The target is a DUF6968 domain-containing protein from Caulobacter.

Target sequence: MQDDEMPVEFPDFNDEDGPPLKAGVACERTYQVVIGGAPQPLYCQWLVPEPWGSSWLCRATITMANGQIRNLKTGGVDSAQALILALQRVAADLLDGDIPAYWFDEDDDLGLPYMDLVAEDVAARKARFEAK

Starting minibinder sequence: MRSFLATADKNGMFLIIRKNDGSVESIPVDDEKFDDDGVMIQFPGVDYDPDDPEDIEKVKEEAKKAIEELLEL

Here is the predicted structure of the unmutated complex.
Amino acid sequence: MQDDEMPVEFPDFNDEDGPPLKAGVACERTYQVVIGGAPQPLYCQWLVPEPWGSSWLCRATITMANGQIRNLKTGGVDSAQALILALQRVAADLLDGDIPAYWFDEDDDLGLPYMDLVAEDVAARKARFEAK
Amino acid sequence: MRSFLATADKNGMFLIIRKNDGSVESIPVDDEKFDDDGVMIQFPGVDYDPDDPEDIEKVKEEAKKAIEELLEL
């Protein structure tokens, strides 16, 4: 049996640590948006989920290069669901926004979890607003 | 068993569901608009029929209670 056994290439996990997160931040990411023909940073931050009665709350922010901040709150039945929904909500906001965002390459996939219900809602809202 | 979302922001409060034909519908829950960048909550594993108006009214009531609490945070 001939096999395409090339060496597996993957990053060197011992190379160096990434920058530390501030206390209370679960994760963060910077996207790019094109404004007036120029890429501008769009910074996303998700906080560690916190108890909310018998449920959980995850706070997130989207910060534009011009200093505008969107403060988002998501709720879930446990901390994992609250965080996952917060990631999905930011993905929906970036898709629903007037200005497309990208991560490394134009519209590769944003690297965020996808919920088809949220994606379908964005498409339906855009179609409704663009009624010709 | 179905999941549904509820959301609220400056445009109002909405229930977001998938109908039995696969289409997505945003259903207004309340005419009030809110000074908030956005809140969202997911209700997983709910036994309701998205094409049954009586079930939708029950789901709206659950959505409204939860969203109002979230808006106060």

All structures and effects on binding described here come from computational prediction, not from laboratory measurement.

Q: Does leucine in place of the binder's Met40 raise binding?

A: It doesn't; predicted binding falls sharply. Met40, on the fourth strand, makes backbone hydrogen bonds with target Lys73 and Gly75 and rests against target Leu85 and Arg89. With leucine, the binder cannot be placed reliably, so there are no new contacts to inspect. A branched side chain may fit poorly where slender, flexible methionine lies. The starting design remains the running best.

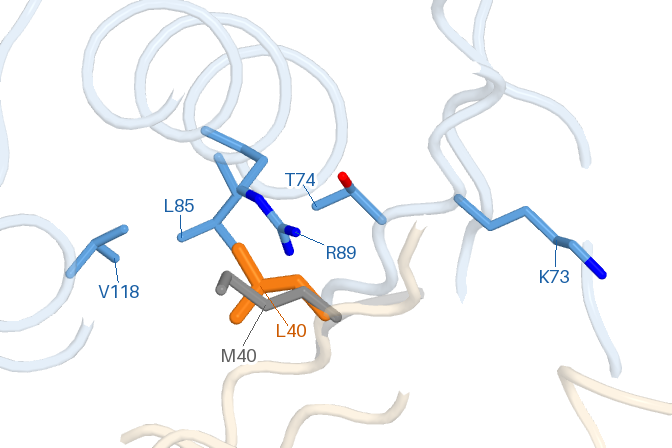
Leucine in place of Met40 near target Lys73, Leu85 and Arg89, with the old side chain gray, the new one orange and target residues blue. The close-ups each come from a single predicted structure, whose polar contacts are dashed; some don't hold up in repeat predictions, and the text doesn't count them.

Q: How does a candidate with arginine in place of Asp37 and phenylalanine in place of Ile41 compare with the running best?

A: It is predicted to bind far more weakly. The binder's loop residue Asp37 had hydrogen-bonded to target Arg70 and Asn71, while its Ile41 touched target Trp52 and Gly75. No dependable bound arrangement emerges afterward. A positive charge beside target Arg70 could be unwelcome, but either substitution might be responsible.

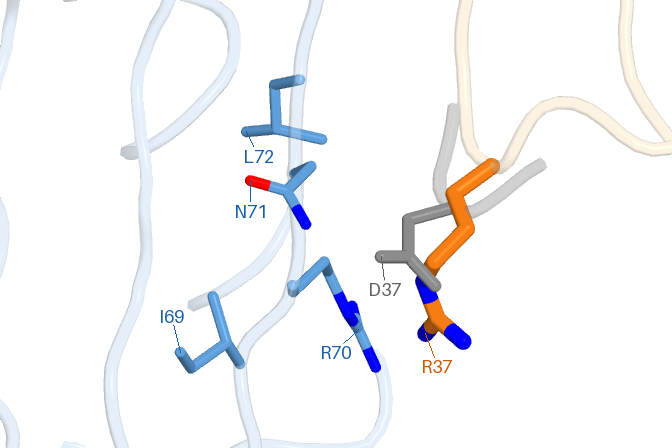
Arginine in place of Asp37, near target Arg70 and Asn71.

Q: Is aspartate in place of the binder's Gly38, together with alanine in place of Met40, good or bad news for binding?

A: Bad news: modelled binding suffers greatly. Both original residues paired with the backbone of target Lys73, and this candidate finds no convincing position on the target. Alanine is probably too short to replace methionine against target Leu85 and Arg89, though the aspartate may also contribute.

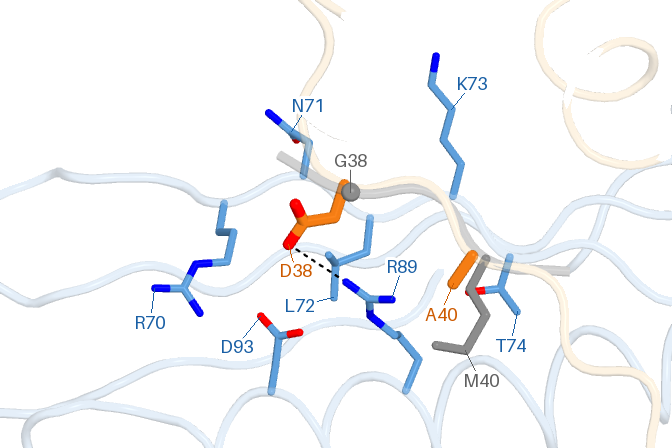
Aspartate in place of Gly38 and alanine in place of Met40, with target Lys73, Arg89 and Asp93.

Q: Suppose the binder has histidine in place of Val24 and arginine in place of Ile41. Would that be an upgrade?

A: Yes, a large predicted upgrade, and both substitutions enter the running best. On the third strand, His24 keeps valine's contact with target Leu117 and trades target Glu120 for Asp116. Where Ile41 lay against target Trp52 and Gly75, Arg41 runs along target Gly75 and Gly76 and hydrogen-bonds to Ser55 and the Ser54 backbone. Binder Glu69 also gains hydrogen bonds to target Trp52 and Ser54, although binder Gln42 loses one to target Gln81. The new polar network plausibly explains the gain, but this candidate cannot separate the two substitutions.

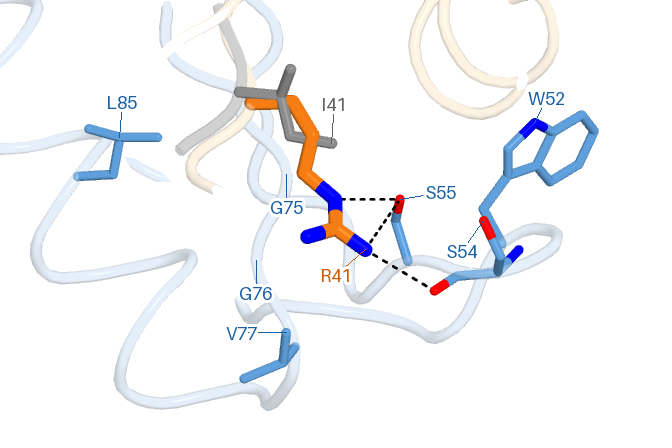
Arginine in place of Ile41, with target Trp52, Ser54, Ser55, Gly75 and Gly76.

Q: With asparagine in place of Asp37 and isoleucine in place of Leu73, does the binder hold the target more or less avidly?

A: Less avidly, the prediction suggests, so neither is kept. Asn37 only grazes target Asn71, losing aspartate's hydrogen bond there. At the binder's C-terminus, Leu73 had nestled among target Trp52, Leu57, Arg59 and Lys73, whereas isoleucine finds no lasting contact. A new salt bridge from binder Glu72 to target Arg59 apparently fails to compensate.

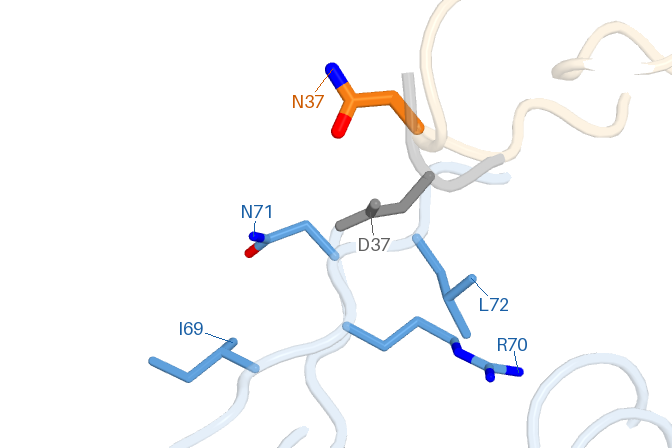
Asparagine in place of Asp37, beside target Arg70 and Asn71.

Q: Does tyrosine in place of the binder's Leu73 raise binding?

A: It does; predicted binding improves, and Tyr73 joins His24 and Arg41 in the running best. Tyrosine preserves leucine's contacts with target Trp52, Leu57, Arg59 and Lys73 and adds a hydrogen bond to target Glu50. The backbones of binder Tyr73 and Leu71 also bond to target Lys73. A broad ring tipped with a hydroxyl seems well suited to this partly oily, partly charged patch.

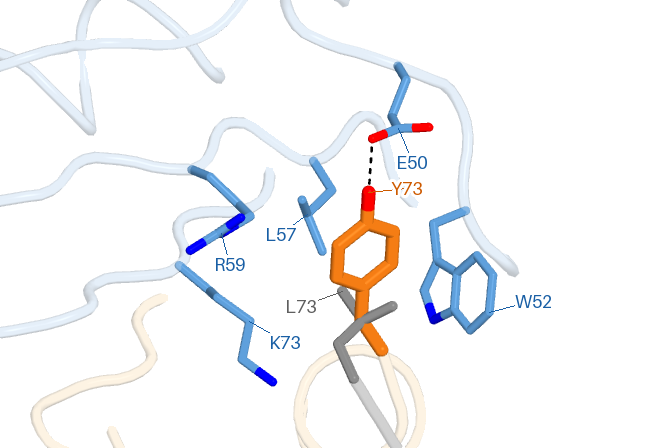
Tyrosine in place of Leu73, among target Glu50, Trp52, Leu57, Arg59 and Lys73.

Q: How does a candidate with glutamine in place of Arg41 and tyrosine in place of Ala66 bind, compared with the running best?

A: Much more weakly, by computation. Gln41 hydrogen-bonds to the backbone of target Gly75 but gives up arginine's bonds to target Ser54 and Ser55. On the binder's helix, Ala66 had only brushed target Ser54, and tyrosine merely brushes target Trp52, so its bulk seems to offer little in return.

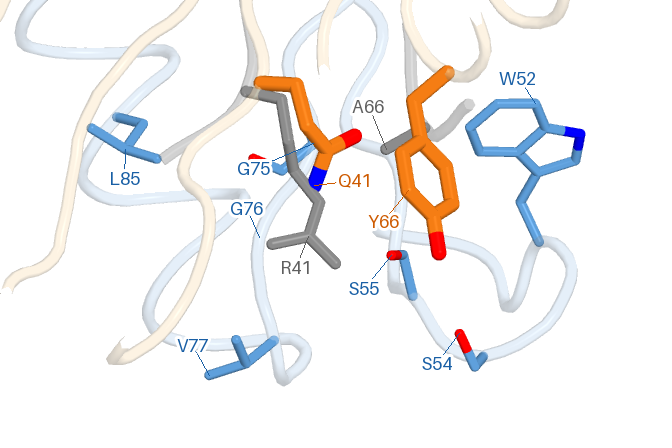
Glutamine in place of Arg41 and tyrosine in place of Ala66, with target Trp52, Ser54, Ser55 and Gly75.

Q: Is it good or bad news if the binder has tryptophan in place of Asp37 and asparagine in place of Gly38?

A: Bad news, with a steep drop in expected binding. Trp37 leans on target Lys73 and abandons aspartate's hydrogen bonds to target Arg70 and Asn71. Asn38 retains glycine's backbone bond and touches target Leu72, but the salt bridge from binder Asp36 to target Lys73 disappears. Extra bulk appears a poor trade for this loop's polar contacts.

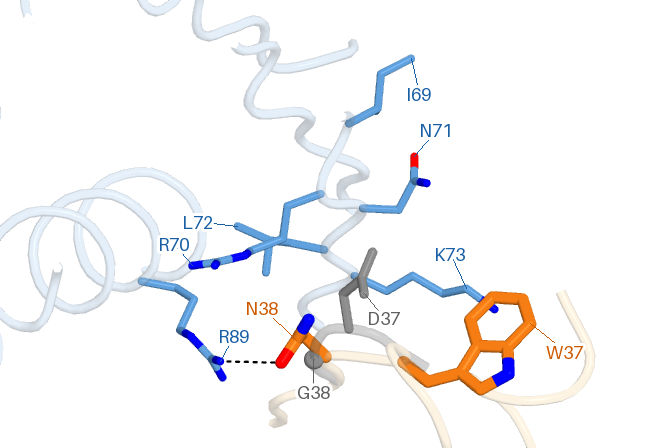
Tryptophan in place of Asp37 and asparagine in place of Gly38, along target Arg70 through Lys73.

Q: Suppose the binder's only substitution is glutamine in place of Arg41. Would that be an upgrade?

A: No, a major predicted downgrade. Glutamine sits against target Trp52 and Gly75 without bonding to Ser54 or Ser55, and binder Glu69 loses its backbone bond to target Trp52. This isolates the value of Arg41, which probably lies in its long reach and its several hydrogen bond donors.

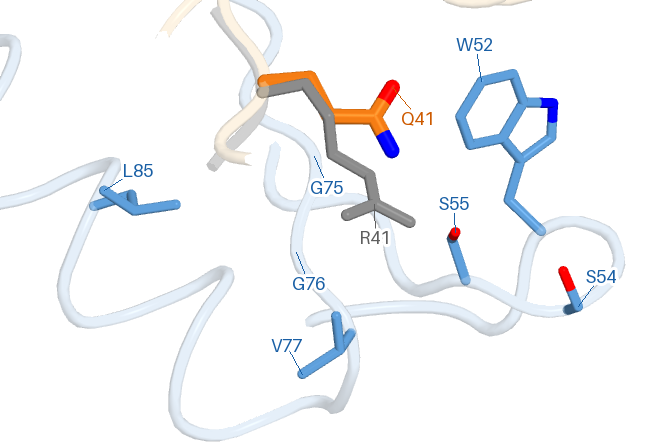
Glutamine in place of Arg41, near target Trp52, Ser54, Ser55 and Gly75.

Q: With methionine in place of Leu70, does the binder hold on more or less avidly?

A: Far less avidly, according to the model. Leu70, near the end of the helix, contacts target Leu57 and Gly75. Methionine keeps the backbone bond to target Lys73 but leaves Leu57, spreading over target Trp52 and Lys73 through Gly75. Binder Arg41 loses its bond to target Ser54, and binder Asp36 its salt bridge. The longer side chain may be unsettling its neighbours.

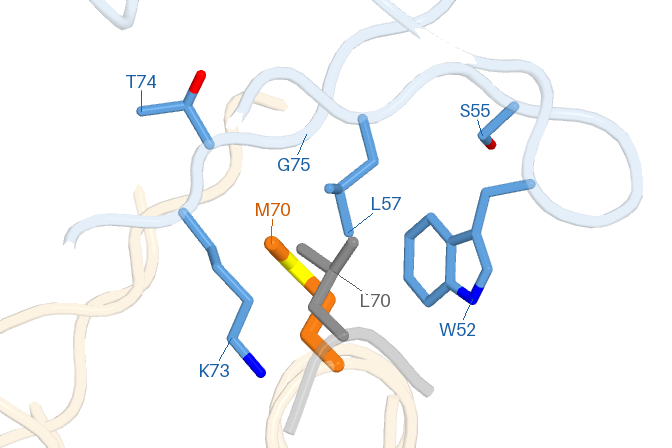
Methionine in place of Leu70, with target Trp52, Leu57 and Lys73 through Gly75.

Q: Does arginine in place of the binder's Glu69 strengthen binding?

A: It doesn't; it greatly lowers computed binding. From the helix, Glu69 had touched target Gly53 and hydrogen-bonded to target Trp52 and to both the backbone and side chain of Ser54. Arginine simply rests on that tryptophan, and binder Arg41 also loses its bond to target Ser54. This target loop likely prefers a hydrogen bond acceptor here, a role arginine's side chain cannot fill.

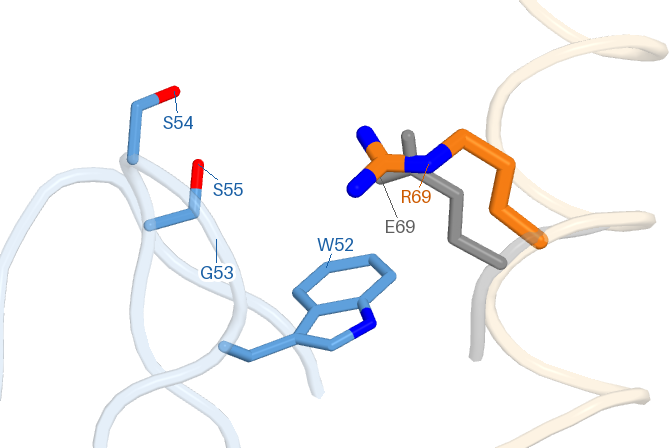
Arginine in place of Glu69, facing target Trp52 through Ser55.

Q: How does a candidate with tyrosine in place of Arg41 and methionine in place of Leu70 measure up to the running best?

A: Its predicted binding is far weaker. Tyr41 still hydrogen-bonds to target Ser55 and adds contact with Trp52, but misses the Ser54 backbone. Met70 again leaves target Leu57. Since methionine was costly alone, tyrosine's share of the loss is unclear.

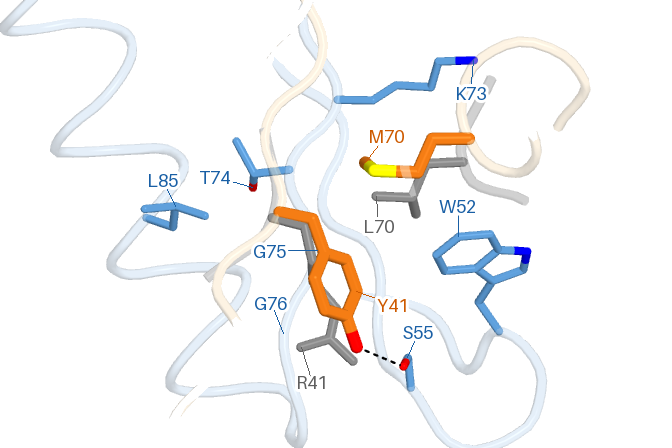
Tyrosine in place of Arg41 and methionine in place of Leu70, with target Trp52, Ser55, Lys73 and Gly75.

Q: What is the news for binding when the binder has serine in place of Asp37 and valine in place of Glu69?

A: Bad: modelled binding suffers heavily. Ser37 scarcely reaches target Asn71, and Val69 touches only target Trp52. The hydrogen bonds of both acidic residues are gone, as is the one from binder Arg41 to target Ser54. With two sites disturbed, neither substitution can take all the blame.

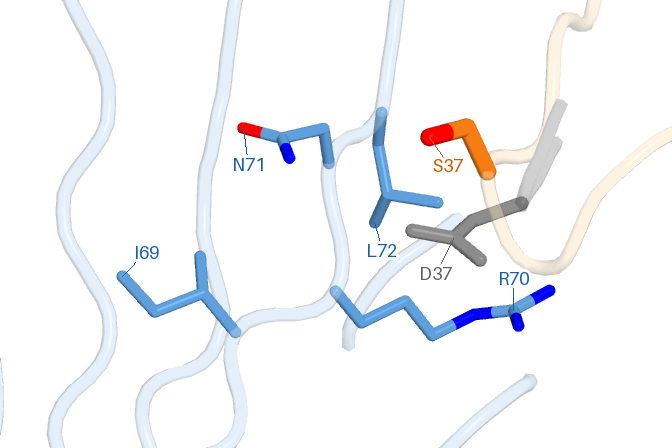
Serine in place of Asp37, near target Arg70 and Asn71.

Q: Suppose the binder carries glutamine in place of Gly38. Is that an upgrade?

A: No, it is a large downgrade in the prediction. Glutamine keeps the backbone bond to target Lys73, touches target Leu72 and even hydrogen-bonds to target Arg89. However, binder Asp37 lets go of target Arg70, and binder Asp36 loses its salt bridge. Glycine may permit a loop shape that positions both aspartates, which would matter more than the added contacts.

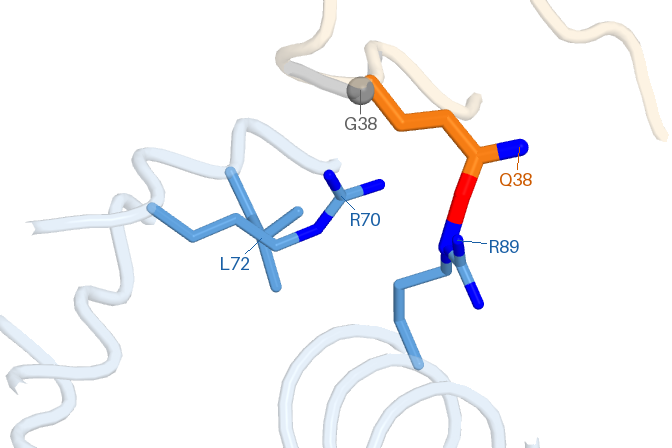
Glutamine in place of Gly38, with target Arg70, Leu72 and Arg89.

Q: With leucine in place of Glu69, is the binder more or less avid for its target?

A: Much less avid, the computation suggests. Leucine retains the backbone bond to target Trp52 and the contact with Gly53, but its hydrocarbon side chain cannot hydrogen-bond to target Ser54. Binder Arg41 loses that serine too. Nonpolar contact seems unable to replace these bonds.

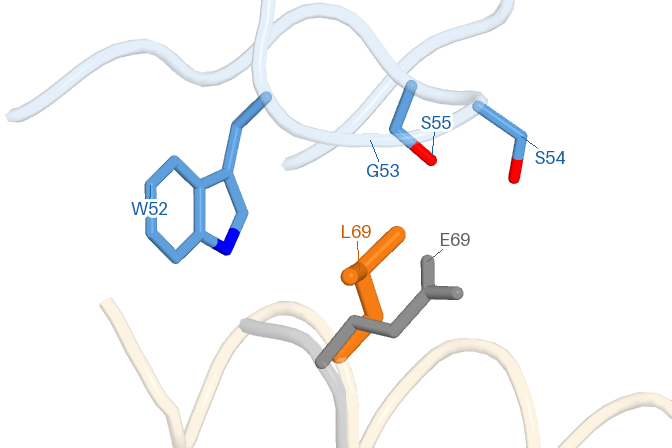
Leucine in place of Glu69, beside target Trp52, Gly53 and Ser54.

Q: Do phenylalanine in place of the binder's Asp37 and alanine in place of Gly38 raise binding?

A: They don't; expected binding drops a long way. Phe37 touches target Asn71 without aspartate's hydrogen bonds. Ala38 pairs with the backbone of target Asn71 as well as Lys73, yet binder Asp36 and Leu71 lose their bonds to that lysine. The loop again seems sensitive, though the two effects cannot be disentangled.

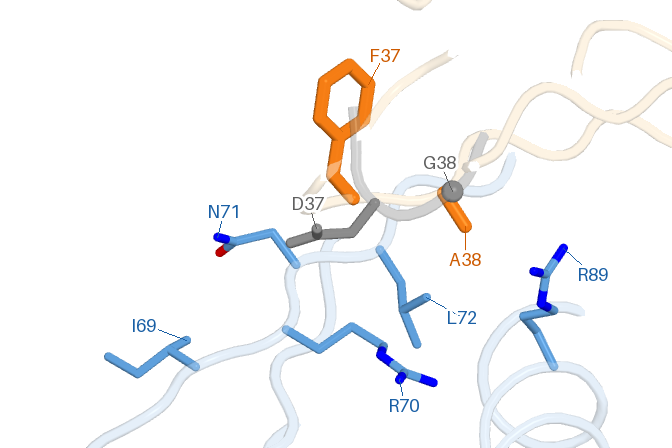
Phenylalanine in place of Asp37 and alanine in place of Gly38, with target Arg70, Asn71, Leu72 and Arg89.

Q: How does a candidate with threonine in place of Glu69 bind, relative to the running best?

A: More weakly in the model, though the loss is milder than with arginine or leucine. Threonine keeps just the backbone bond to target Trp52 and is presumably too short to reach target Ser54. The rest of the interface holds, including binder Arg41's bond to that serine, which may explain the smaller penalty.

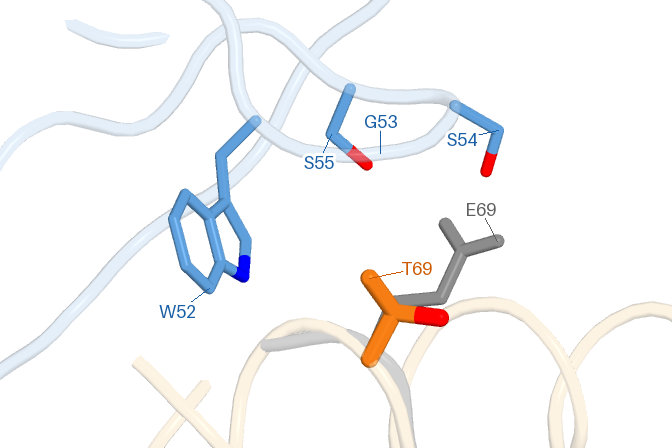
Threonine in place of Glu69, near target Trp52 through Ser55.

Q: Are lysine in place of the binder's Gly38 and isoleucine in place of Leu70 good or bad news?

A: Bad news: predicted binding falls steeply. Lys38 adds a backbone bond to target Asn71 but brings positive charge close to target Arg70 and Arg89, while binder Asp36 and Asp37 lose their links to target Lys73 and Arg70, respectively. Ile70 stays on target Leu57 but trades Gly75 for Lys73. Repulsion is a plausible cause, although neither substitution is tested alone.

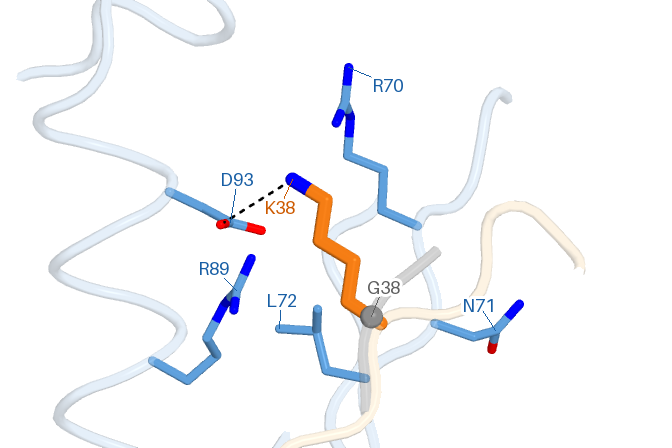
Lysine in place of Gly38, with target Arg70, Asn71, Arg89 and Asp93.

The best design overall carries histidine in place of Val24, arginine in place of Ile41 and tyrosine in place of Leu73. It is predicted to bind far better than the start, with a confidently modelled interface.

Final sequence: MRSFLATADKNGMFLIIRKNDGSHESIPVDDEKFDDDGVMRQFPGVDYDPDDPEDIEKVKEEAKKAIEELLEY

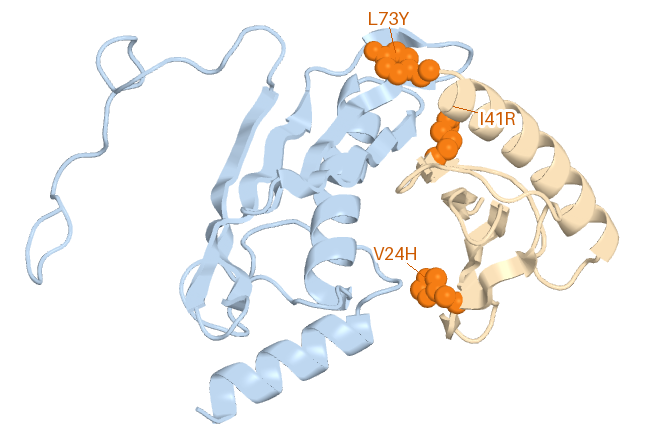
The final complex, with the target pale blue, the binder pale orange and the binder's His24, Arg41 and Tyr73 side chains as orange spheres.

The predictions favor a binder whose fourth strand and preceding loop pair with the backbone of target Lys73 and Gly75, with a flexible methionine at binder position 40 against target Leu85, Arg89 and Met115. Around target Ser54 and Ser55, they favor long, charged hydrogen-bonding partners, the binder's Arg41 and Glu69. Binder position 70 does best with leucine against target Leu57, and position 73 with tyrosine, which covers target Trp52 and reaches Glu50. The binder's His24 lies against target Asp116 and Leu117, but its own contribution is untested.

In the binder's loop, the predictions favor keeping Asp36, Asp37 and Gly38, an acidic pair and a glycine facing a positively charged stretch of the target. They argue against bulk or positive charge in that loop, leucine at binder position 40, methionine at 70, and short, oily or positive side chains at 69. Above all, they discourage gaining a local contact at the cost of the hydrogen bonds and salt bridge that neighbouring residues already make.